The target is the co-chaperonin GroES from Parachlamydiaceae.

Target sequence: MTAKTKIRPLGDRVVVQRAKAATSKGGILLPDSAQEKPREGHVIAAGPGKLSENGQLEPISVKIGDRILFGAYAGTEVKDNEEDYLILSESDILGILS

Starting nanobody (VHH), numbered sequentially along the chain: QVQLQESGGGLVQAGGSLRLSCTTSGFADIVIEDSWFRQAPGEEREFVGAIWINDGTTDYADSVEGRFTISRDNAKNTFYLQMNSLKTEDTAVYYCARRNVEIDSGGNYDILNVWGQGTQVTVSS

All structures and binding effects described here are computed predictions, and none is an experimental measurement.

The first candidate changes W to L at position 52, in the nanobody's CDR2. In the starting baseline, W52 lies against the target's H42 and hydrogen-bonds to it. Predicted affinity decreases, and the mutation is set aside. The model cannot place this variant reliably on GroES, so there are no new contacts to read. Leucine may fit the surface around H42 less well than the indole does.

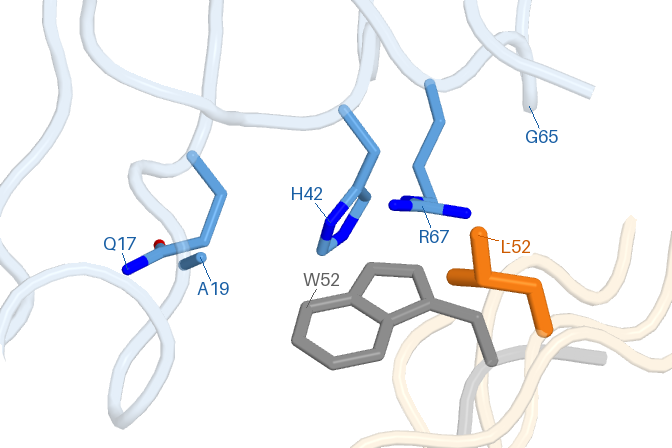
W to L at position 52, with the old side chain in gray, the new one in orange and target residues, including H42 and G65, in blue. In every panel, a dashed line is a polar contact in that particular model; the text follows the consensus of the predictions, so the two can differ.

In CDR3, the next mutation is Y to D at position 109. Y109 rests against the target's P9, A45, A46 and I64, hydrogen-bonds to the backbone of A46, and pairs its own backbone with that of I7. The candidate is expected to be a weaker binder, so Y109 stays. No dependable bound structure emerges. A short, charged side chain is probably a poor substitute for a ring on this largely nonpolar patch.

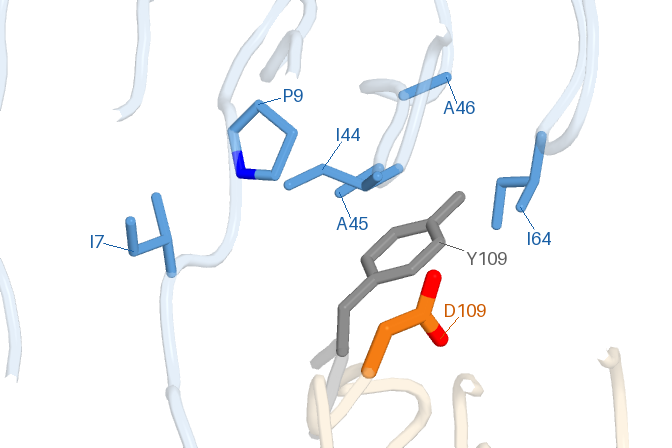
Y to D at position 109, shown with target residues P9, A45, A46 and I64.

Another candidate takes Y to E at position 109, replacing the same ring that spans the target's P9, A45, A46 and I64. It comes out behind in the prediction and is dropped. Its placement is uncertain, but the extra methylene of glutamate apparently does not solve the problem: a carboxylate is costly to remove from water, and these target side chains offer no compensating charge.

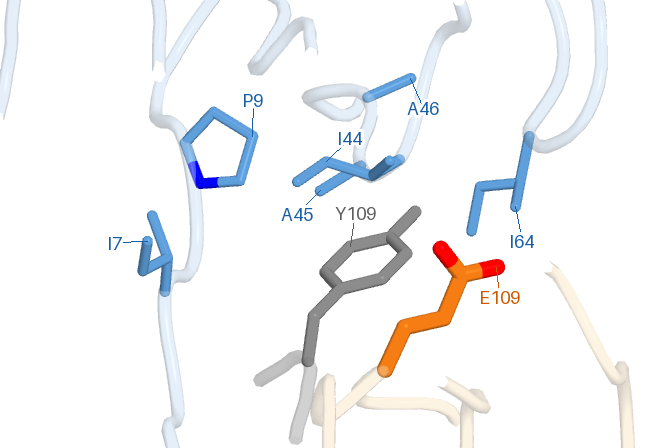
Y to E at position 109, among the target's I7, P9, A46 and I64.

Back in CDR2, W to N at position 52 exchanges the indole that contacts the target's H42 for a small amide. The result is a predicted loss, and the baseline keeps W52. The model settles on no convincing complex. Asparagine can form hydrogen bonds in principle, but it may supply too little nonpolar surface to sit well against H42.

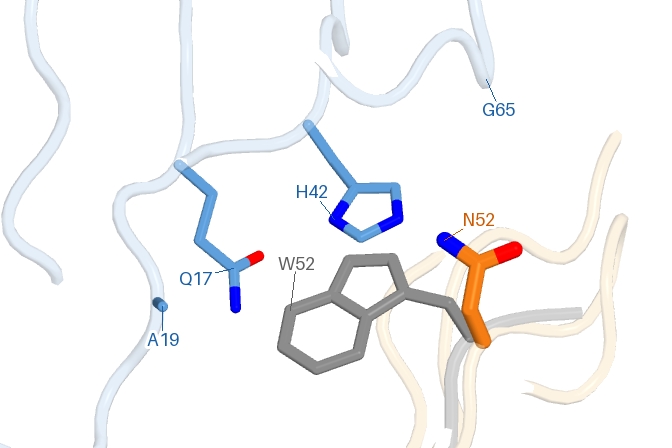
W to N at position 52, with the variant overlaid on the baseline's pose beside target residues Q17, A19, H42 and G65.

Y to V at position 109 puts a small hydrophobic residue in place of the tyrosine that covers the target's P9 and I64 and bonds to the A46 backbone. This mutation is expected to reduce affinity and is not kept. With no trustworthy pose, the reason is an inference: nonpolar character alone seems insufficient, since valine has neither the reach of the ring nor its hydroxyl.

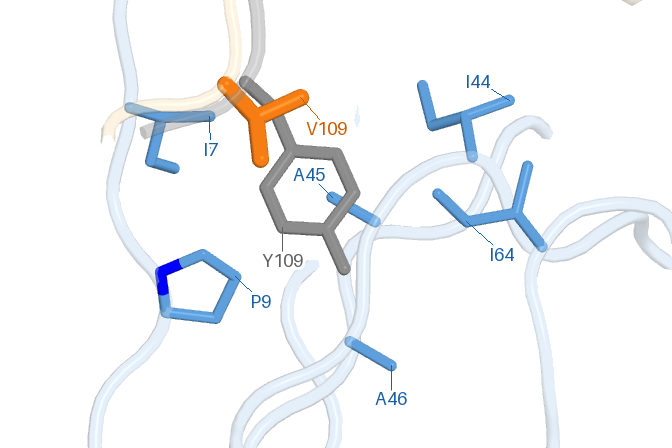
V in place of Y at position 109, with the target's P9, A45, A46 and I64.

Near the end of CDR3, a candidate changes V to S at position 114. V114 leans on the target's T2 without hydrogen-bonding to it. Predicted affinity increases, and this candidate becomes the baseline. S114 now forms a hydrogen bond with T2. Threonine has polar groups to offer, so a small hydroxyl-bearing neighbor plausibly suits it better than the methyl groups of valine.

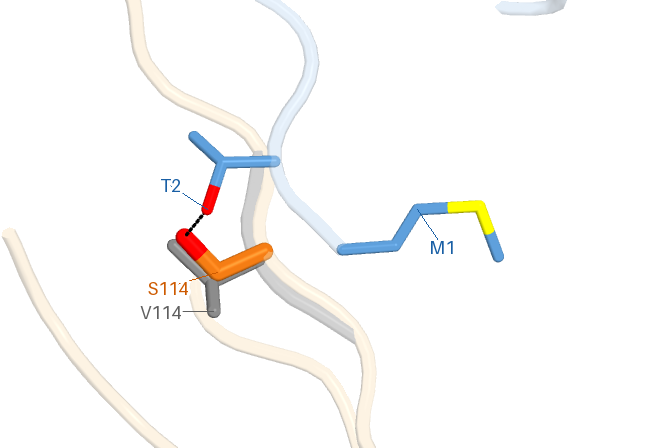
V to S at position 114, beside target residues M1 and T2.

With S114 in place, the next mutation is D to E at position 110 in CDR3. D110 touches the target's K4 and forms a salt bridge with its K6. The prediction puts this candidate behind the baseline, so D110 remains. E110 still contacts K6, and the binder's N108 picks up a contact with that lysine, but the salt bridge and the K4 contact are gone. The charge is unchanged, which suggests that the longer side chain carries the carboxylate out of position.

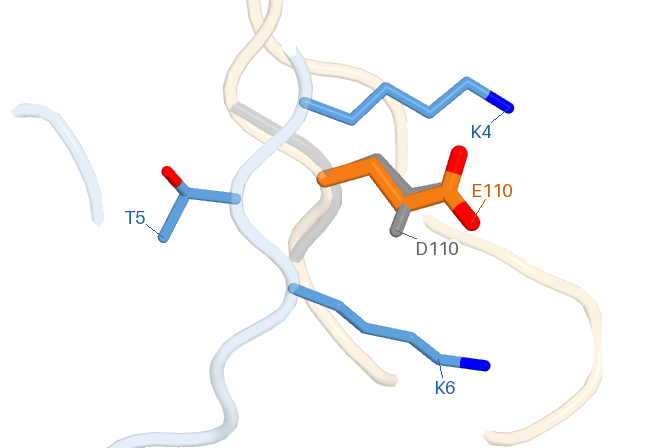
D to E at position 110, alongside the target's K4, T5 and K6.

Y to I at position 109 introduces a branched aliphatic side chain where tyrosine meets the target's P9, A45, A46 and I64. The predicted loss is large, and the baseline is unchanged. The model gives no reliable docking for this variant. Taken with the aspartate, glutamate and valine results, this points to a site that favors the long, flat, hydroxyl-tipped shape of tyrosine, although these candidates do not separate the ring's contribution from the hydroxyl's.

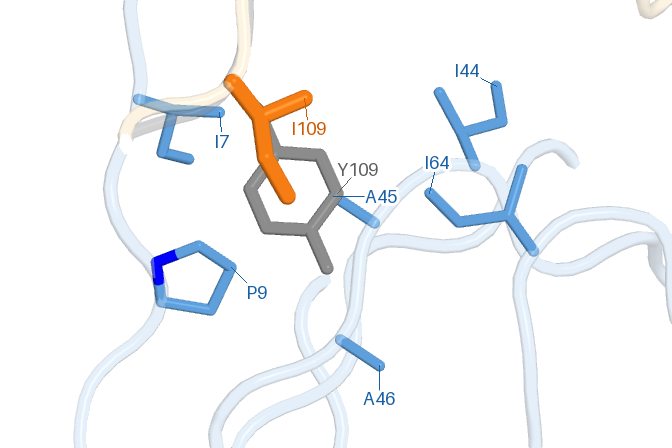
Y to I at position 109, with target residues I7, P9, A45 and I64.

The following candidate changes S to K at position 114, where serine hydrogen-bonds to the target's T2. It is expected to be a weaker binder, and S114 is retained. K114 lies against T2 without the hydrogen bond, and the binder's L112 loses its own contact with T2. A new salt bridge from the binder's D110 to the target's K4 apparently does not compensate. Lysine may be too long to make the close polar contact that serine does.

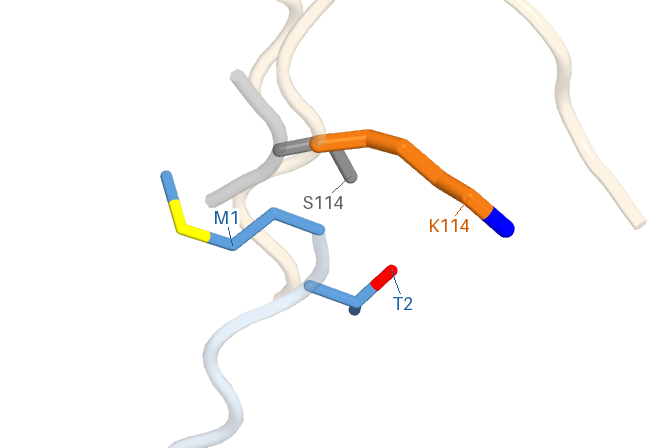
S to K at position 114, next to the target's M1 and T2.

In CDR2, T to D at position 57 places an acid where threonine touches the target's R67. Predicted affinity is essentially unchanged, and the baseline keeps T57. D57 forms a salt bridge with R67, while the binder's D55 loses its bridge to the same arginine. The ion pair seems simply to move between neighbors, with no net benefit.

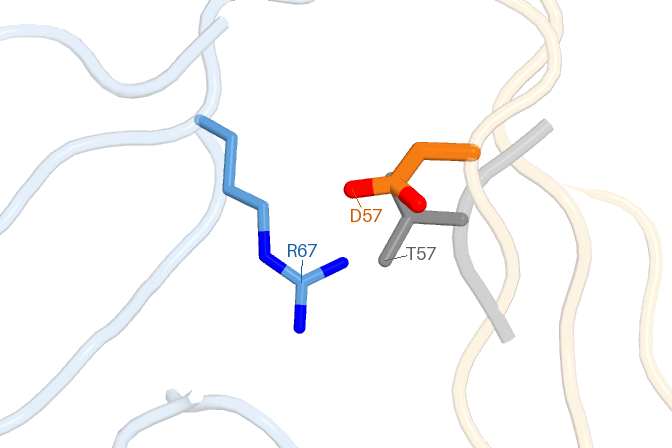
T to D at position 57, shown with target residue R67.

A CDR1 candidate changes I to L at position 30, a residue that sits against the target's I64. It comes out about level in the prediction and is not carried forward. L30 only grazes I64. Since loosening this contact makes so little difference, it is probably a minor part of the interface.

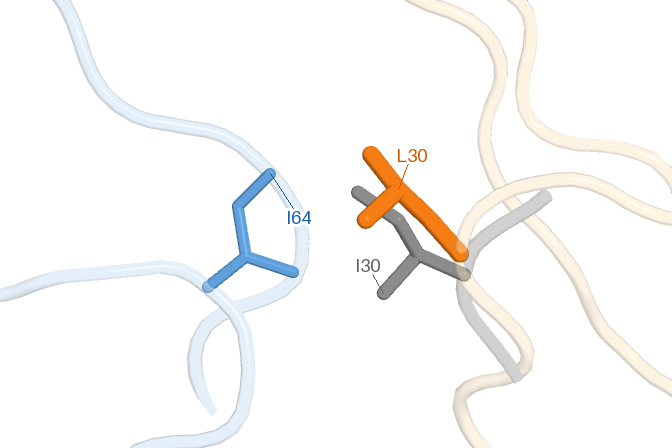
I to L at position 30, near the target's I64.

Next comes L to K at position 112 in CDR3, where leucine lies across the target's T2 and K4. Predicted affinity decreases sharply, and L112 stays. The bound arrangement is too uncertain to interpret. A likely explanation is that lysine gives up a compact hydrophobic contact while bringing a positive charge close to the target's K4.

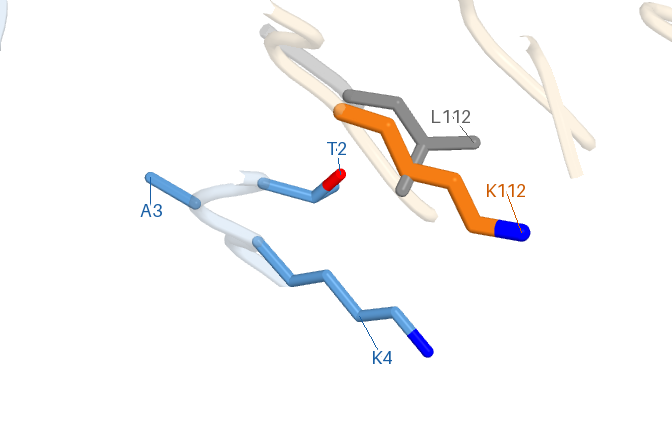
L to K at position 112, with target residues T2, A3 and K4.

One residue along, the mutation is N to E at position 113. N113 pairs its backbone with the target's A3, contacts E83 and hydrogen-bonds to Y85. The change is expected to reduce affinity and is discarded. E113 preserves the backbone pairing but loses the bond to Y85, and its carboxylate sits close to that of E83. Charge repulsion and the missing hydrogen bond probably both contribute.

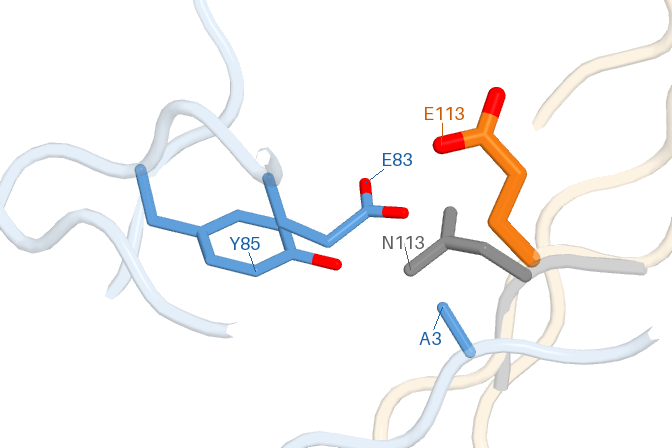
N to E at position 113, among the target's A3, E83 and Y85.

L to Y at position 112 substitutes an aromatic ring for the leucine that touches the target's T2 and K4. This candidate comes out behind in the prediction, leaving the baseline as it is. Y112 keeps only the K4 contact, and nearby hydrogen bonds disappear: the binder's N113 and W115 no longer pair with the target backbone at A3 and M1, and S114 releases T2. The binder's D55, R99 and N108 gain contacts elsewhere, evidently too little to compensate. The bulky ring may pry the end of CDR3 away from the target's first strand.

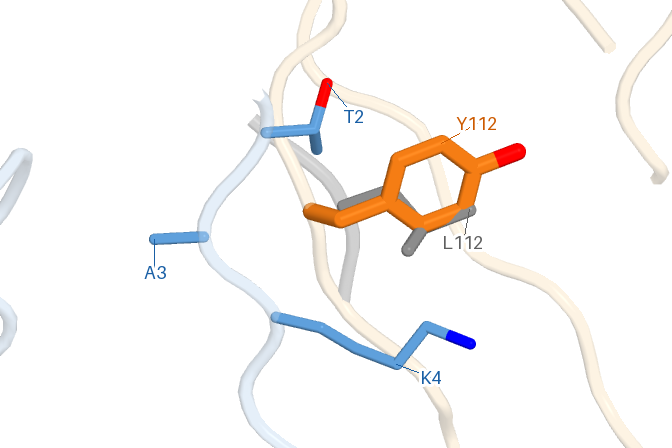
Y in place of L at position 112, beside the target's T2, A3 and K4.

Another CDR2 candidate changes W to I at position 52. In the current baseline, W52 rests on the target's H42 with no hydrogen bond. The prediction shows no appreciable change in affinity, and W52 is kept. I52 also rests on H42, and the binder's I32 gains a contact with the target's I64. An aromatic ring therefore seems dispensable here. The contacts do not explain why isoleucine is tolerated when leucine is not, though the two are tested on different baselines.

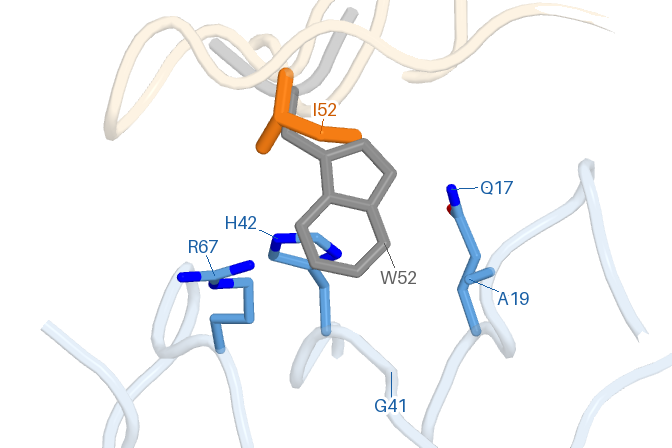
W to I at position 52, with target residues Q17, A19, H42 and R67.

At the start of CDR3, a candidate changes R to K at position 99. R99 contacts and hydrogen-bonds to the target's Q17 and forms a salt bridge with E83, but it also lies near the target's positively charged K20. The mutation is expected to enhance affinity and joins S114 in the baseline. K99 keeps the Q17 and E83 interactions, adds a hydrogen bond to the target's Y85, and is no longer close to K20. Its smaller charged group probably fits among these polar partners with less repulsion.

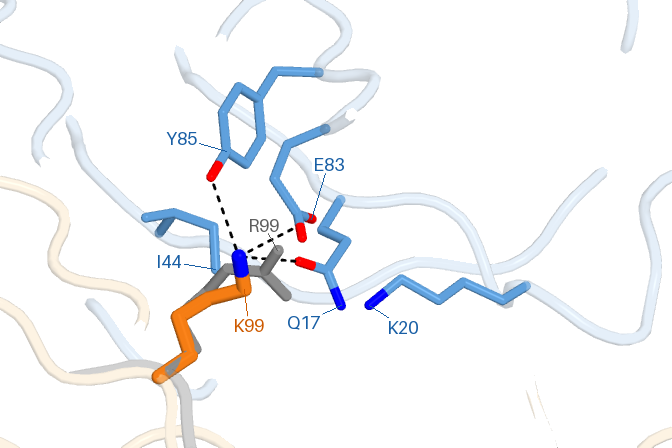
R to K at position 99, surrounded by the target's Q17, K20, E83 and Y85.

In CDR1, I to L at position 32 alters a residue that only brushes the target's I44 and I64. The outcome is a predicted gain, and the mutation is carried forward. L32 sits firmly against both isoleucines. In the binder's CDR2, W52 gains a contact with I44, D55 hydrogen-bonds to the target's H42, and T57 touches that histidine, while Y109 in CDR3 loses its packing against the target's A46. Leucine branches farther from the backbone than isoleucine, which likely helps it fill this hydrophobic patch.

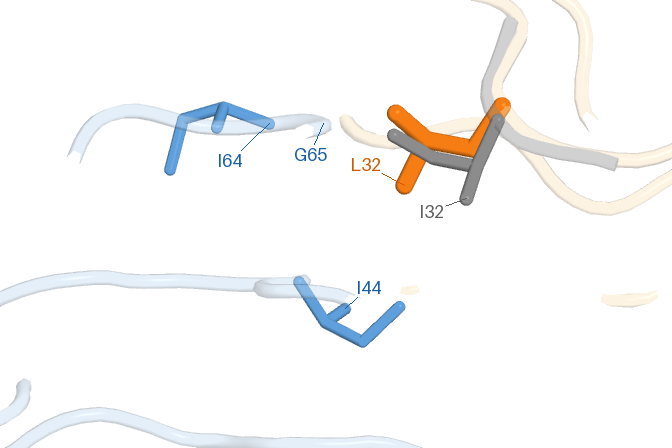
I to L at position 32, facing target residues I44, I64 and G65.

The best design overall combines I to L at position 32, R to K at position 99 and V to S at position 114. It is expected to be a much stronger binder than the starting nanobody, and its interface is modelled with confidence.

Final sequence: QVQLQESGGGLVQAGGSLRLSCTTSGFADIVLEDSWFRQAPGEEREFVGAIWINDGTTDYADSVEGRFTISRDNAKNTFYLQMNSLKTEDTAVYYCARKNVEIDSGGNYDILNSWGQGTQVTVSS

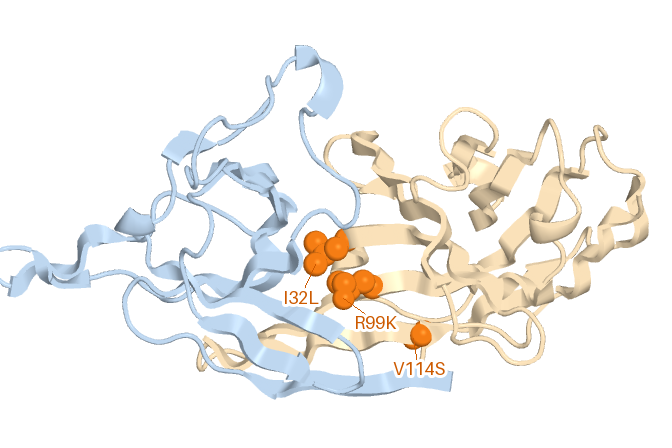
The whole final complex, with GroES in pale blue, the nanobody in pale orange and the side chains that differ from the start as orange spheres.

The predictions favor a binder that runs alongside the N-terminal strand of GroES, with the backbones of its Y109, I111, N113 and W115 bonded to the target's I7, T5, A3 and M1. Along that stretch of the binder, they prefer tyrosine at 109 for the patch around P9, A45 and I64, a short acid at 110 for K4 and K6, and leucine at 112 against T2 and K4. A neutral amide at 113 suits the target's E83 and Y85, and a small hydrogen-bonding residue at 114 suits T2.

Away from the strand, the favored binder has lysine at 99 to engage the target's Q17, E83 and Y85, leucine at 32 to cover I44 and I64, and tryptophan or isoleucine at 52 against H42. Leucine at 30 and aspartate at 57 make little predicted difference.

The predictions argue against acidic or branched aliphatic replacements for the binder's Y109, a longer acid at 110, lysine or a bulky ring at 112, an acid at 113, lysine at 114, and leucine or asparagine at 52. Even between side chains of the same charge or similar hydrophobicity, they tend to favor the one whose length and branching fit the local surface.